A phenylalanine, flanked along its helix by a glycine, a tyrosine and two leucines, marks the site considered here on a bacterial four helix bundle protein. Charged side chains border this nonpolar patch, and the target's N-terminal segment runs nearby.

The target sequence is: MKIDSFTDIEAWKQARLFVVNVYNIFSQGNSQKDFGFRDQIQRASVSIMSNIAEGFDSGSKKSFIQFLTYSYRSASEVESLLFVALDINYLDANQHNELMSQLNSIKKLIGGFIRYLKNTQHPN

The starting design is a minibinder of 63 residues: QRSLDPESWRQARVFNLFSKAIEIGLENVEPRALVHEVLDEDGREATQEEIDELVAAVRDFVQ

Predicted complex (target, then binder):
């Protein structure tokens, strides 16, 4: 396997699928007309993807780490919003578990890769 | 594509390794076996030093 573009990055692909799920789930049910909540969680979810892409295209390891850190922070924002969604009945337990499972996998990938980049050869 | 530097190739393998480790379940991963599986699929030869570095990265990731 080879990476020629950010579209080849597994974390970006998983974030892309997660974004689709966020849009689909919150366009239905009790959240359908809460445009403020939907806008907030959708923007944060898209930021996970866009920060991975920008980091890859930034051209340096230091910038890549910085953008991956922004991506991780956006994922944490989404995580917090998913608990709000559960508490106000925009998600049932199964939907919450599904989205949290996807998000935790994405966070593990990003966090692991940040640690990997920080630990490879050039500690300066 | 052959003009990509070695670091870009290494990063690609590390992302793929981490993703596969999550699919397997982190507690079920045998790091050296996983590294060899991915390298066999890729068809690109790796030095023993490169293999050891990838194994170490997987071990650290799954802990």
């Amino acid at each position: 396997m080879k990476i020629d573009s950010f579209t080849d990055i597994e974390a970006w692909k998983q974030a892309r699928l997660f974004v689709v799920n966020v849009y689909n789930i919150f366009s239905q049910g009790n959240s359908q007309k809460d445009f403020g909540f939907r806008d907030q969680i959708q923007r944060a979810s898209v930021s996970i993807m866009s920060n991975i892409a920008e980091g890859f295209d930034s051209g340096s390891k230091k910038s890549f780490i910085q953008f991956l850190t922004y991506s991780y922070r956006s994922a944490s924002e989404v995580e917090s919003l998913l608990f709000v969604a559960l508490d106000i009945n925009y998600l049932d337990a199964n939907q919450h578990n599904e989205l949290m499972s996807q998000l935790n996998s994405i966070k593990k990938l990003i966090g692991g890769f940040i640690r990997y980049l920080k630990n490879t050869q050039h500690p300066n | 594509q052959r003009s990509l530097d070695p670091e870009s190739w290494r990063q690609a393998r590390v992302f793929n390794l981490f993703s596969k480790a999550i699919e397997i379940g982190l507690e079920n991963v045998e790091p050296r076996a996983l590294v060899h599986e991915v390298l066999d699929e890729d068809g690109r030869e790796a030095t023993q030093e490169e293999i050891d570095e990838l194994v170490a990265a997987v071990r650290d990731f799954v802990q």

All structures and effects described here are predictions from a structural model, plausible but unverified by experiment.

Binder helix 1 lays Q11, V14, F15 and F18 against that phenylalanine, target F113. Helix 2 reaches the target's N-terminus, and helix 3 meets the stretch from target K108 to Y116. Each mutant is compared with the parent sequence, meaning the best design so far, and its changes are kept only if it improves on that parent.

The first mutant carries F61->W in helix 3, where the phenylalanine rests against target K108 and G112. The predicted affinity trails that of the parent sequence. The model cannot place this mutant reliably, so its contacts are unknown; the larger ring may fit poorly against the target helix.

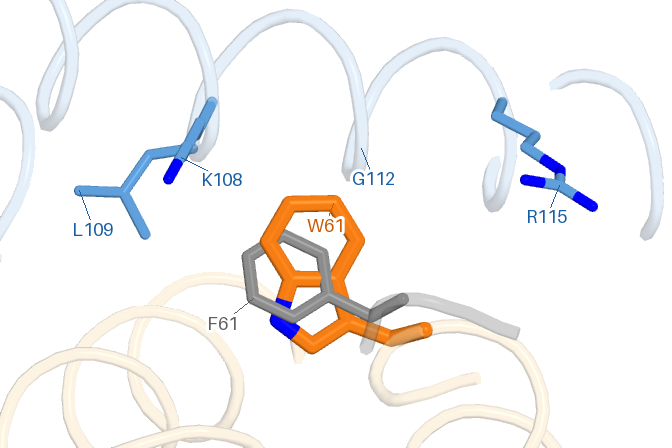
F61->W near target K108, L109, G112 and R115, with the old side chain in gray, the new one in orange and target residues in blue. In every panel, a dashed line is a polar contact in that particular model; the text goes by what most predictions agree on, which may be fewer bonds.

A different change, F61->N, replaces the same ring over target K108 and G112. The computed outcome for binding is a decline, again without a dependable structure. Glycine leaves a shallow hollow on a helix, and phenylalanine may cover this one better than either a small amide or a bulky indole.

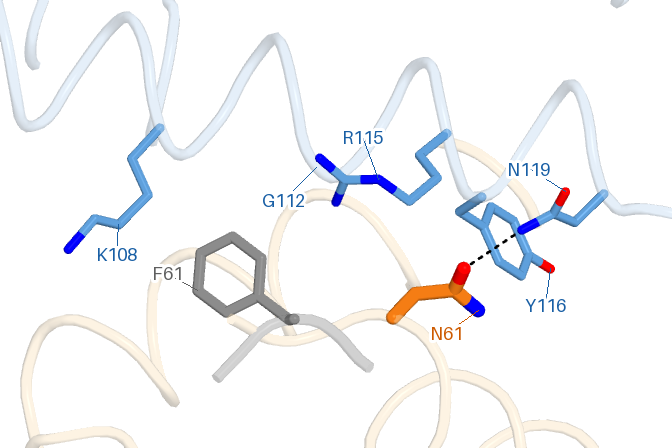
F61->N beside target K108, G112, R115 and Y116.

The next mutant combines F15->D and D60->Y. Binder F15 sits among target I9, A11, F64 and F113, while D60 forms a salt bridge and a backbone hydrogen bond with target R115. The pair leaves a far weaker predicted binder, with no trustworthy placement. Burying a carboxylate among nonpolar groups is probably costly, but that cost cannot be separated from the loss of the salt bridge.

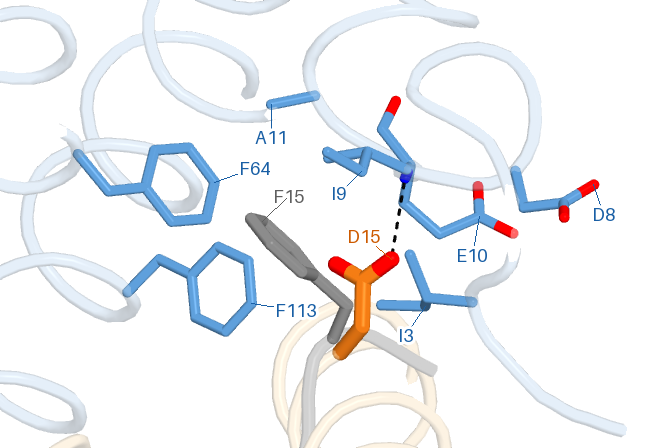
F15->D among target I9, A11, F64 and F113.

D60->Y is then joined by Q11->W and A57->L. In the parent sequence, D60 pairs with target R115, Q11 lies against target F113 and L117, and A57 meets target Y116. According to the model, the trio likely diminishes binding greatly. No reliable complex emerges. Three enlarged side chains may crowd the interface, though none can be blamed individually.

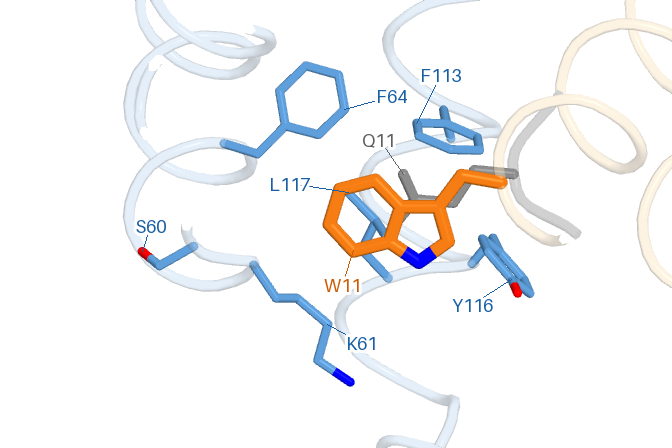
Q11->W near target F64, F113, Y116 and L117.

A12->V alters an alanine touching target I3, and the accompanying D42->I replaces a hydrogen bond partner of the target M1 backbone. Together they strengthen predicted binding, and both enter the parent sequence. V12 contacts target D4, D8 and F56, whereas I42 has no persistent partner and binder N16 loses target M1. The valine's added packing is a plausible cause, although this mutant does not isolate it.

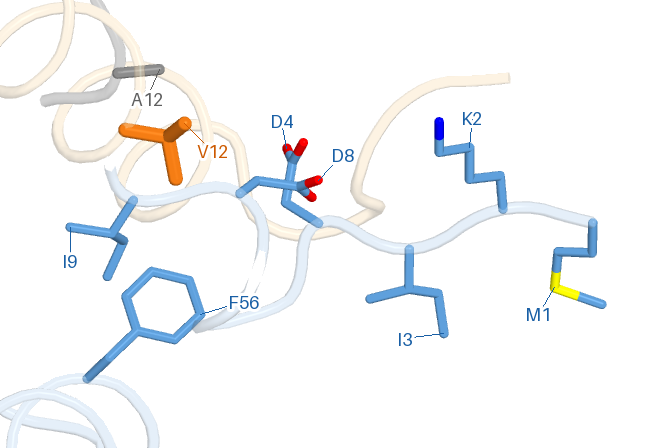
A12->V with target I3, D4, D8 and F56.

Another mutant pairs F15->I with D60->Q. At this stage F15 touches target I9, A11, L109 and F113, and D60 retains its salt bridge to target R115. The predicted affinity roughly equals that of the parent sequence, which is retained. I15 keeps the same neighbours, while Q60 only grazes target N119. Unless opposing effects cancel, neither the ring nor the salt bridge seems essential.

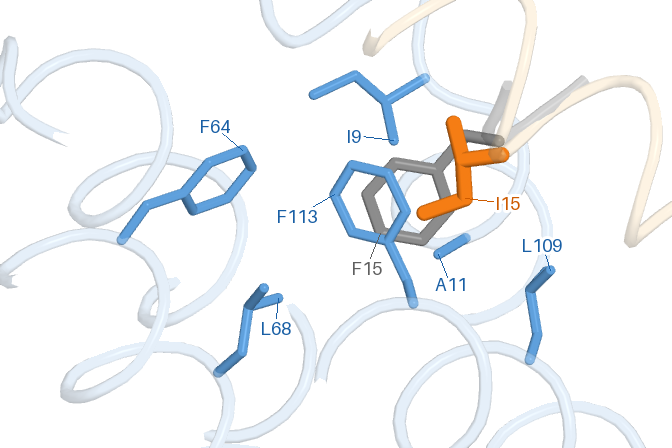
F15->I among target I9, A11, L109 and F113.

Two changes are made to helix 1: R10->M, at a residue that brushes target Y116, and F15->Y, within the nonpolar cluster just described. The modelled outcome for binding is a decline. M10 remains peripheral, and Y15 loses target L109. Binder E53 gains a hydrogen bond to target Y116, but binder S8, V12 and N16 all give up contacts. The tyrosine hydroxyl may suit the cluster poorly, though R10->M could also contribute.

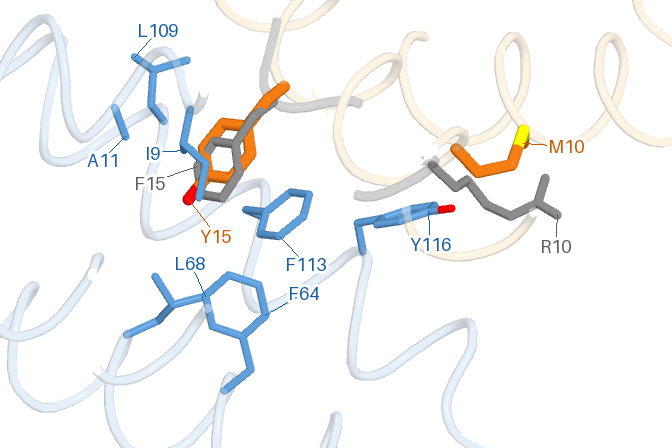
F15->Y and R10->M with target I9, A11, L109, F113 and Y116.

Q1->W changes the binder's first residue, which has only a glancing contact with target K2. It leaves a weaker binder in the prediction. The tryptophan finds no lasting partner, and the contacts offer little explanation for the decline.

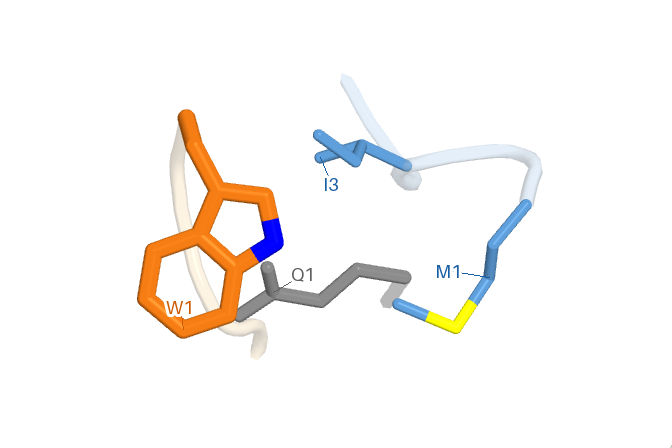
Q1->W near target M1 and I3, with the old binder superimposed on the new pose.

I42->Y alters a helix 2 residue with no stable hold on the target. From what the model says, it likely enhances binding, and Y42 is carried forward. The tyrosine makes no steady contact in this structure either, and binder F61 loses target K108, so the contacts do not account for the gain.

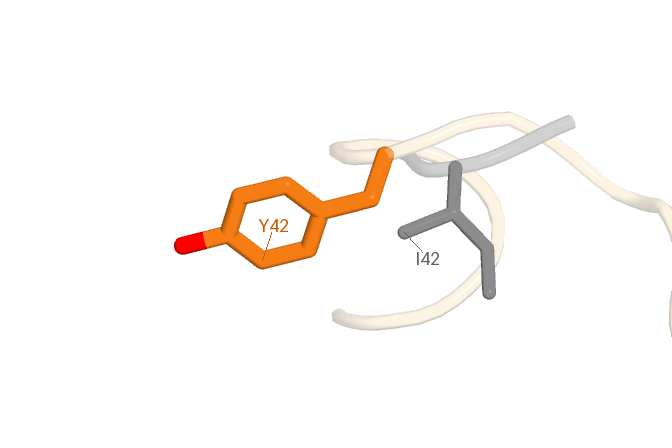
I42->Y, with no target residue close enough to be drawn.

S8->T adds a methyl group to a serine lying against target F56. The change weakens predicted binding. T8 merely skims target K61 and F64, and the binder shifts, with its Q11 moving from target F64 and F113 to Y116 and L117. The space beside target F56 may be too tight for a branched side chain.

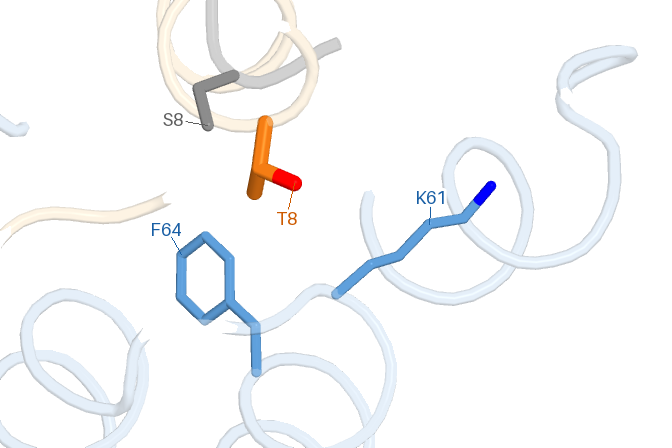
S8->T near target K61 and F64, with the old binder superimposed on the new pose.

W9->H replaces a tryptophan in light contact with target D4. The computed affinity falls below that of the parent sequence. Yet H9 settles against target I3, and binder S3 and N16 gain hydrogen bonds to the backbone of target D4 and E10, respectively. These additions leave the decline unexplained, a reminder that a new contact need not be a net benefit.

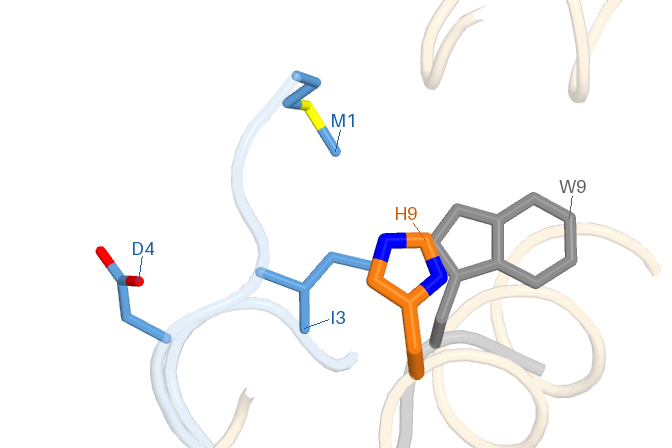
W9->H beside target M1, I3 and D4.

The changes R13->D and N16->E are made together. R13 forms a salt bridge with target D4, and N16 leans on target E10. The expected outcome for binding is a steep decline. D13 scarcely reaches target M1, and E16 puts a negative charge close to target E10. The binder shifts, its W9 meeting target F56, F64 and L117 as its S8 and Q11 lose contacts. Repulsion from this acidic stretch of the target is a likely cause.

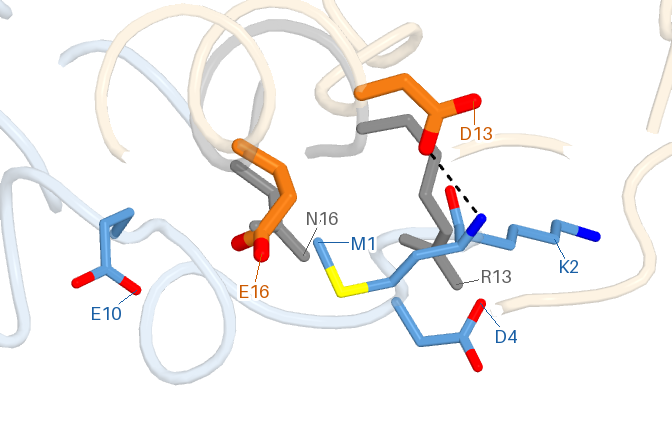
R13->D and N16->E with target M1, K2, D4 and E10.

The next mutant combines R13->M, F15->V and R44->E. Beforehand, R13 pairs with target D4, F15 touches target I9, A11 and F113, and the loop residue R44 has no regular partner. The changes leave a far stronger predicted binder, and all three join the parent sequence.

M13 now lies on target I3, and V15 fits against target I9, L109 and F113. E44 contacts target K2 and hydrogen bonds to the backbone of target I3. Binder L4 also gains target D4 and F56, and binder Q11 gains target L117, although the salt bridge from D60 to target R115 is lost. A closer grip on the target's N-terminal segment may explain the gain, but the credit cannot be divided among the changes.

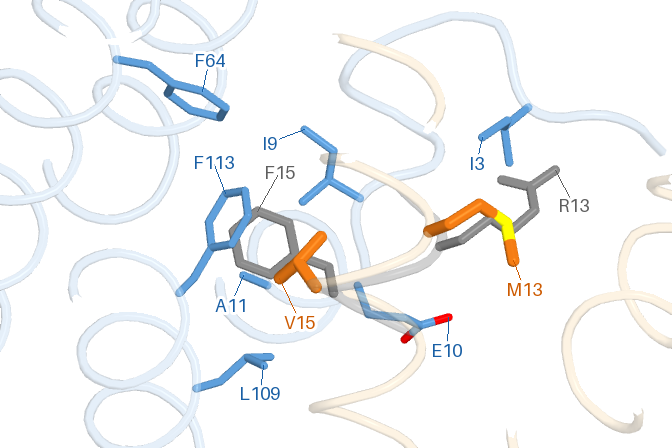
F15->V and R13->M with target I3, I9, L109 and F113.

V12->S alters a valine now surrounded by target I3, D8, I9 and F56. The model indicates that it likely diminishes binding sharply. Serine retains only target I3, while binder S8 loses target F56 and binder N16 loses a hydrogen bond to the target D8 backbone. The valine's nonpolar bulk probably both fills this recess and steadies its neighbours.

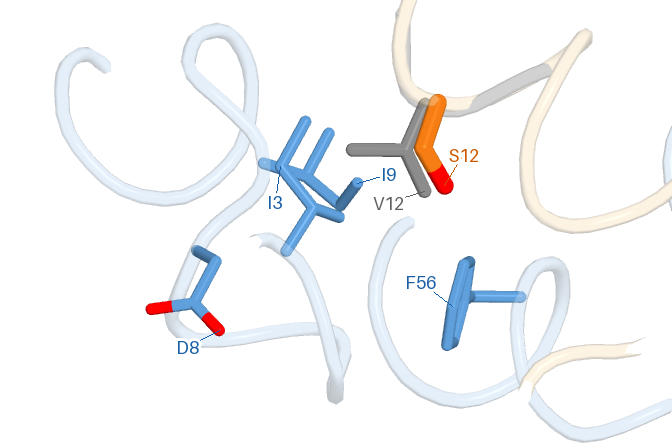
V12->S among target I3, D8, I9 and F56.

L4->R changes a loop leucine that nestles against target I3, D4 and F56. It greatly weakens predicted binding. Despite the nearby aspartate, arginine forms no lasting contact, and binder E44 loses its hydrogen bond to the target I3 backbone. This spot appears to reward compact nonpolar packing over a complementary charge.

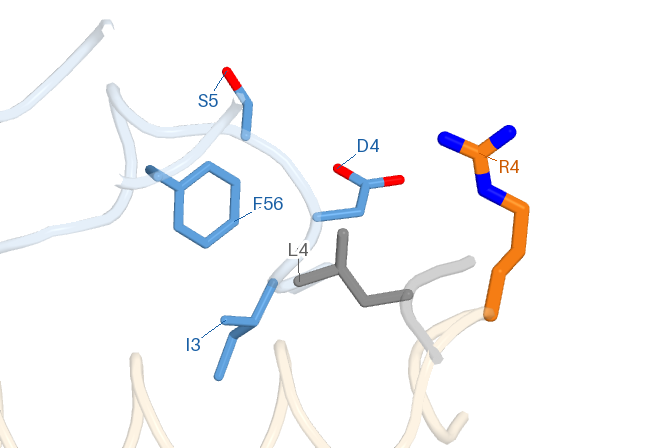
L4->R near target I3, D4, S5 and F56.

I22->E is paired with Y42->R. I22 rests on target K108 and L109, and in the current parent sequence Y42 touches target I3 and hydrogen bonds to target E10. The predicted affinity trails far behind the parent's. E22 keeps the same neighbours, but R42 only brushes target K2 and I3. Binder V12, M13 and V15 each lose a nonpolar contact, even as D60 regains target R115. Either a charge beside target L109 or the missing tyrosine could be responsible, or both.

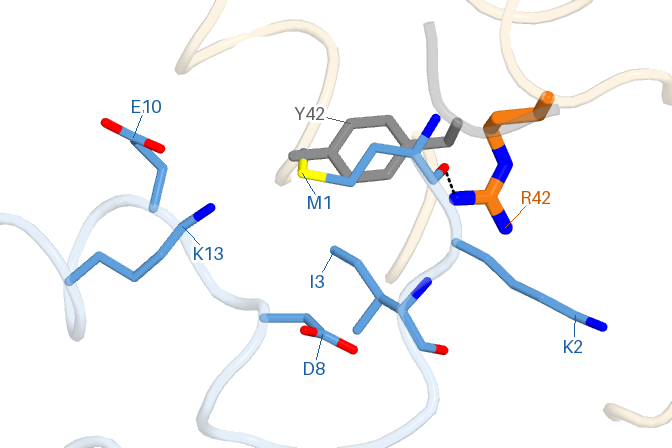
Y42->R with target K2, I3, D8 and E10.

The change V15->L lengthens the side chain facing target I9, L109 and F113. The computed outcome for binding is a decline. Leucine keeps those partners, and binder G43 gains a backbone hydrogen bond to target K2, but binder V12 loses target D8. Valine's shorter shape may let helix 1 seat more snugly.

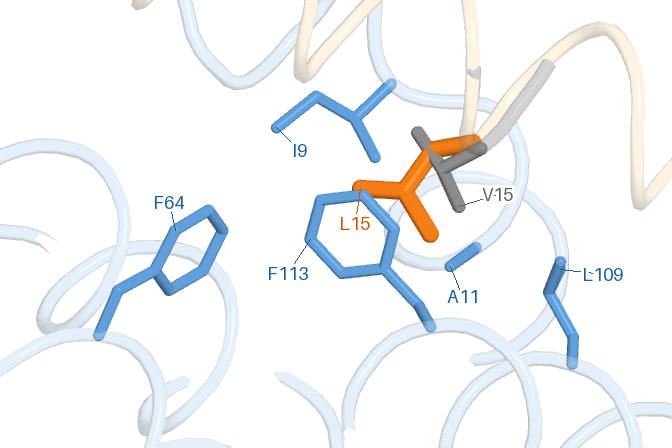
V15->L among target I9, A11, F64, L109 and F113.

The best design of the series therefore carries A12->V, R13->M, F15->V, D42->Y and R44->E. It is predicted to bind far better than the starting design, and its interface is modelled with confidence.

Its sequence is: QRSLDPESWRQVMVVNLFSKAIEIGLENVEPRALVHEVLDEYGEEATQEEIDELVAAVRDFVQ

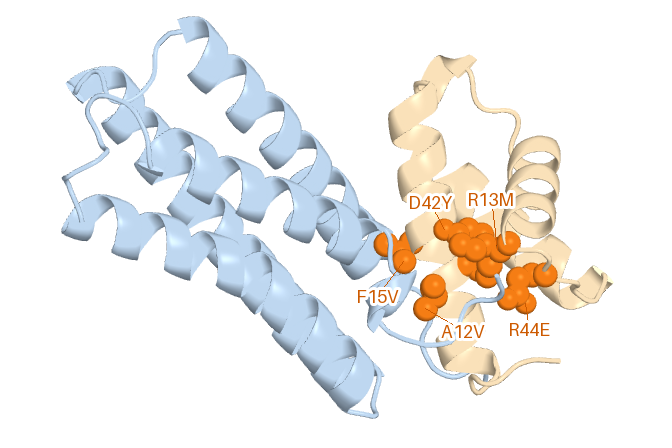
The whole final complex, with the target in pale blue, the binder in pale orange and the side chains that differ from the start as orange spheres.

For this target, the predictions favor a largely nonpolar helix that covers target F113 while also engaging the N-terminal segment around target I3. Single changes support leucine over arginine at binder position 4, serine over threonine at 8, valine over serine at 12 and valine over leucine at 15. They also favor phenylalanine at 61 and, for less evident reasons, glutamine at 1, tryptophan at 9 and tyrosine at 42. Binder M13 and E44 meet target I3 but are supported only as part of a combination. Binder Q11, V14, F18, I22 and A57 complete the packing, while N16 and S19 supply hydrogen bonds. The salt bridge to target R115 appears dispensable.

The predictions disfavor extra bulk at binder positions 8 and 61, and polar or charged replacements at 4 and 12. Less certainly, since the evidence comes from combined changes, they also argue against charges at 15, 22 and 42, and against acidic residues at 13 and 16, which face target D4 and E10.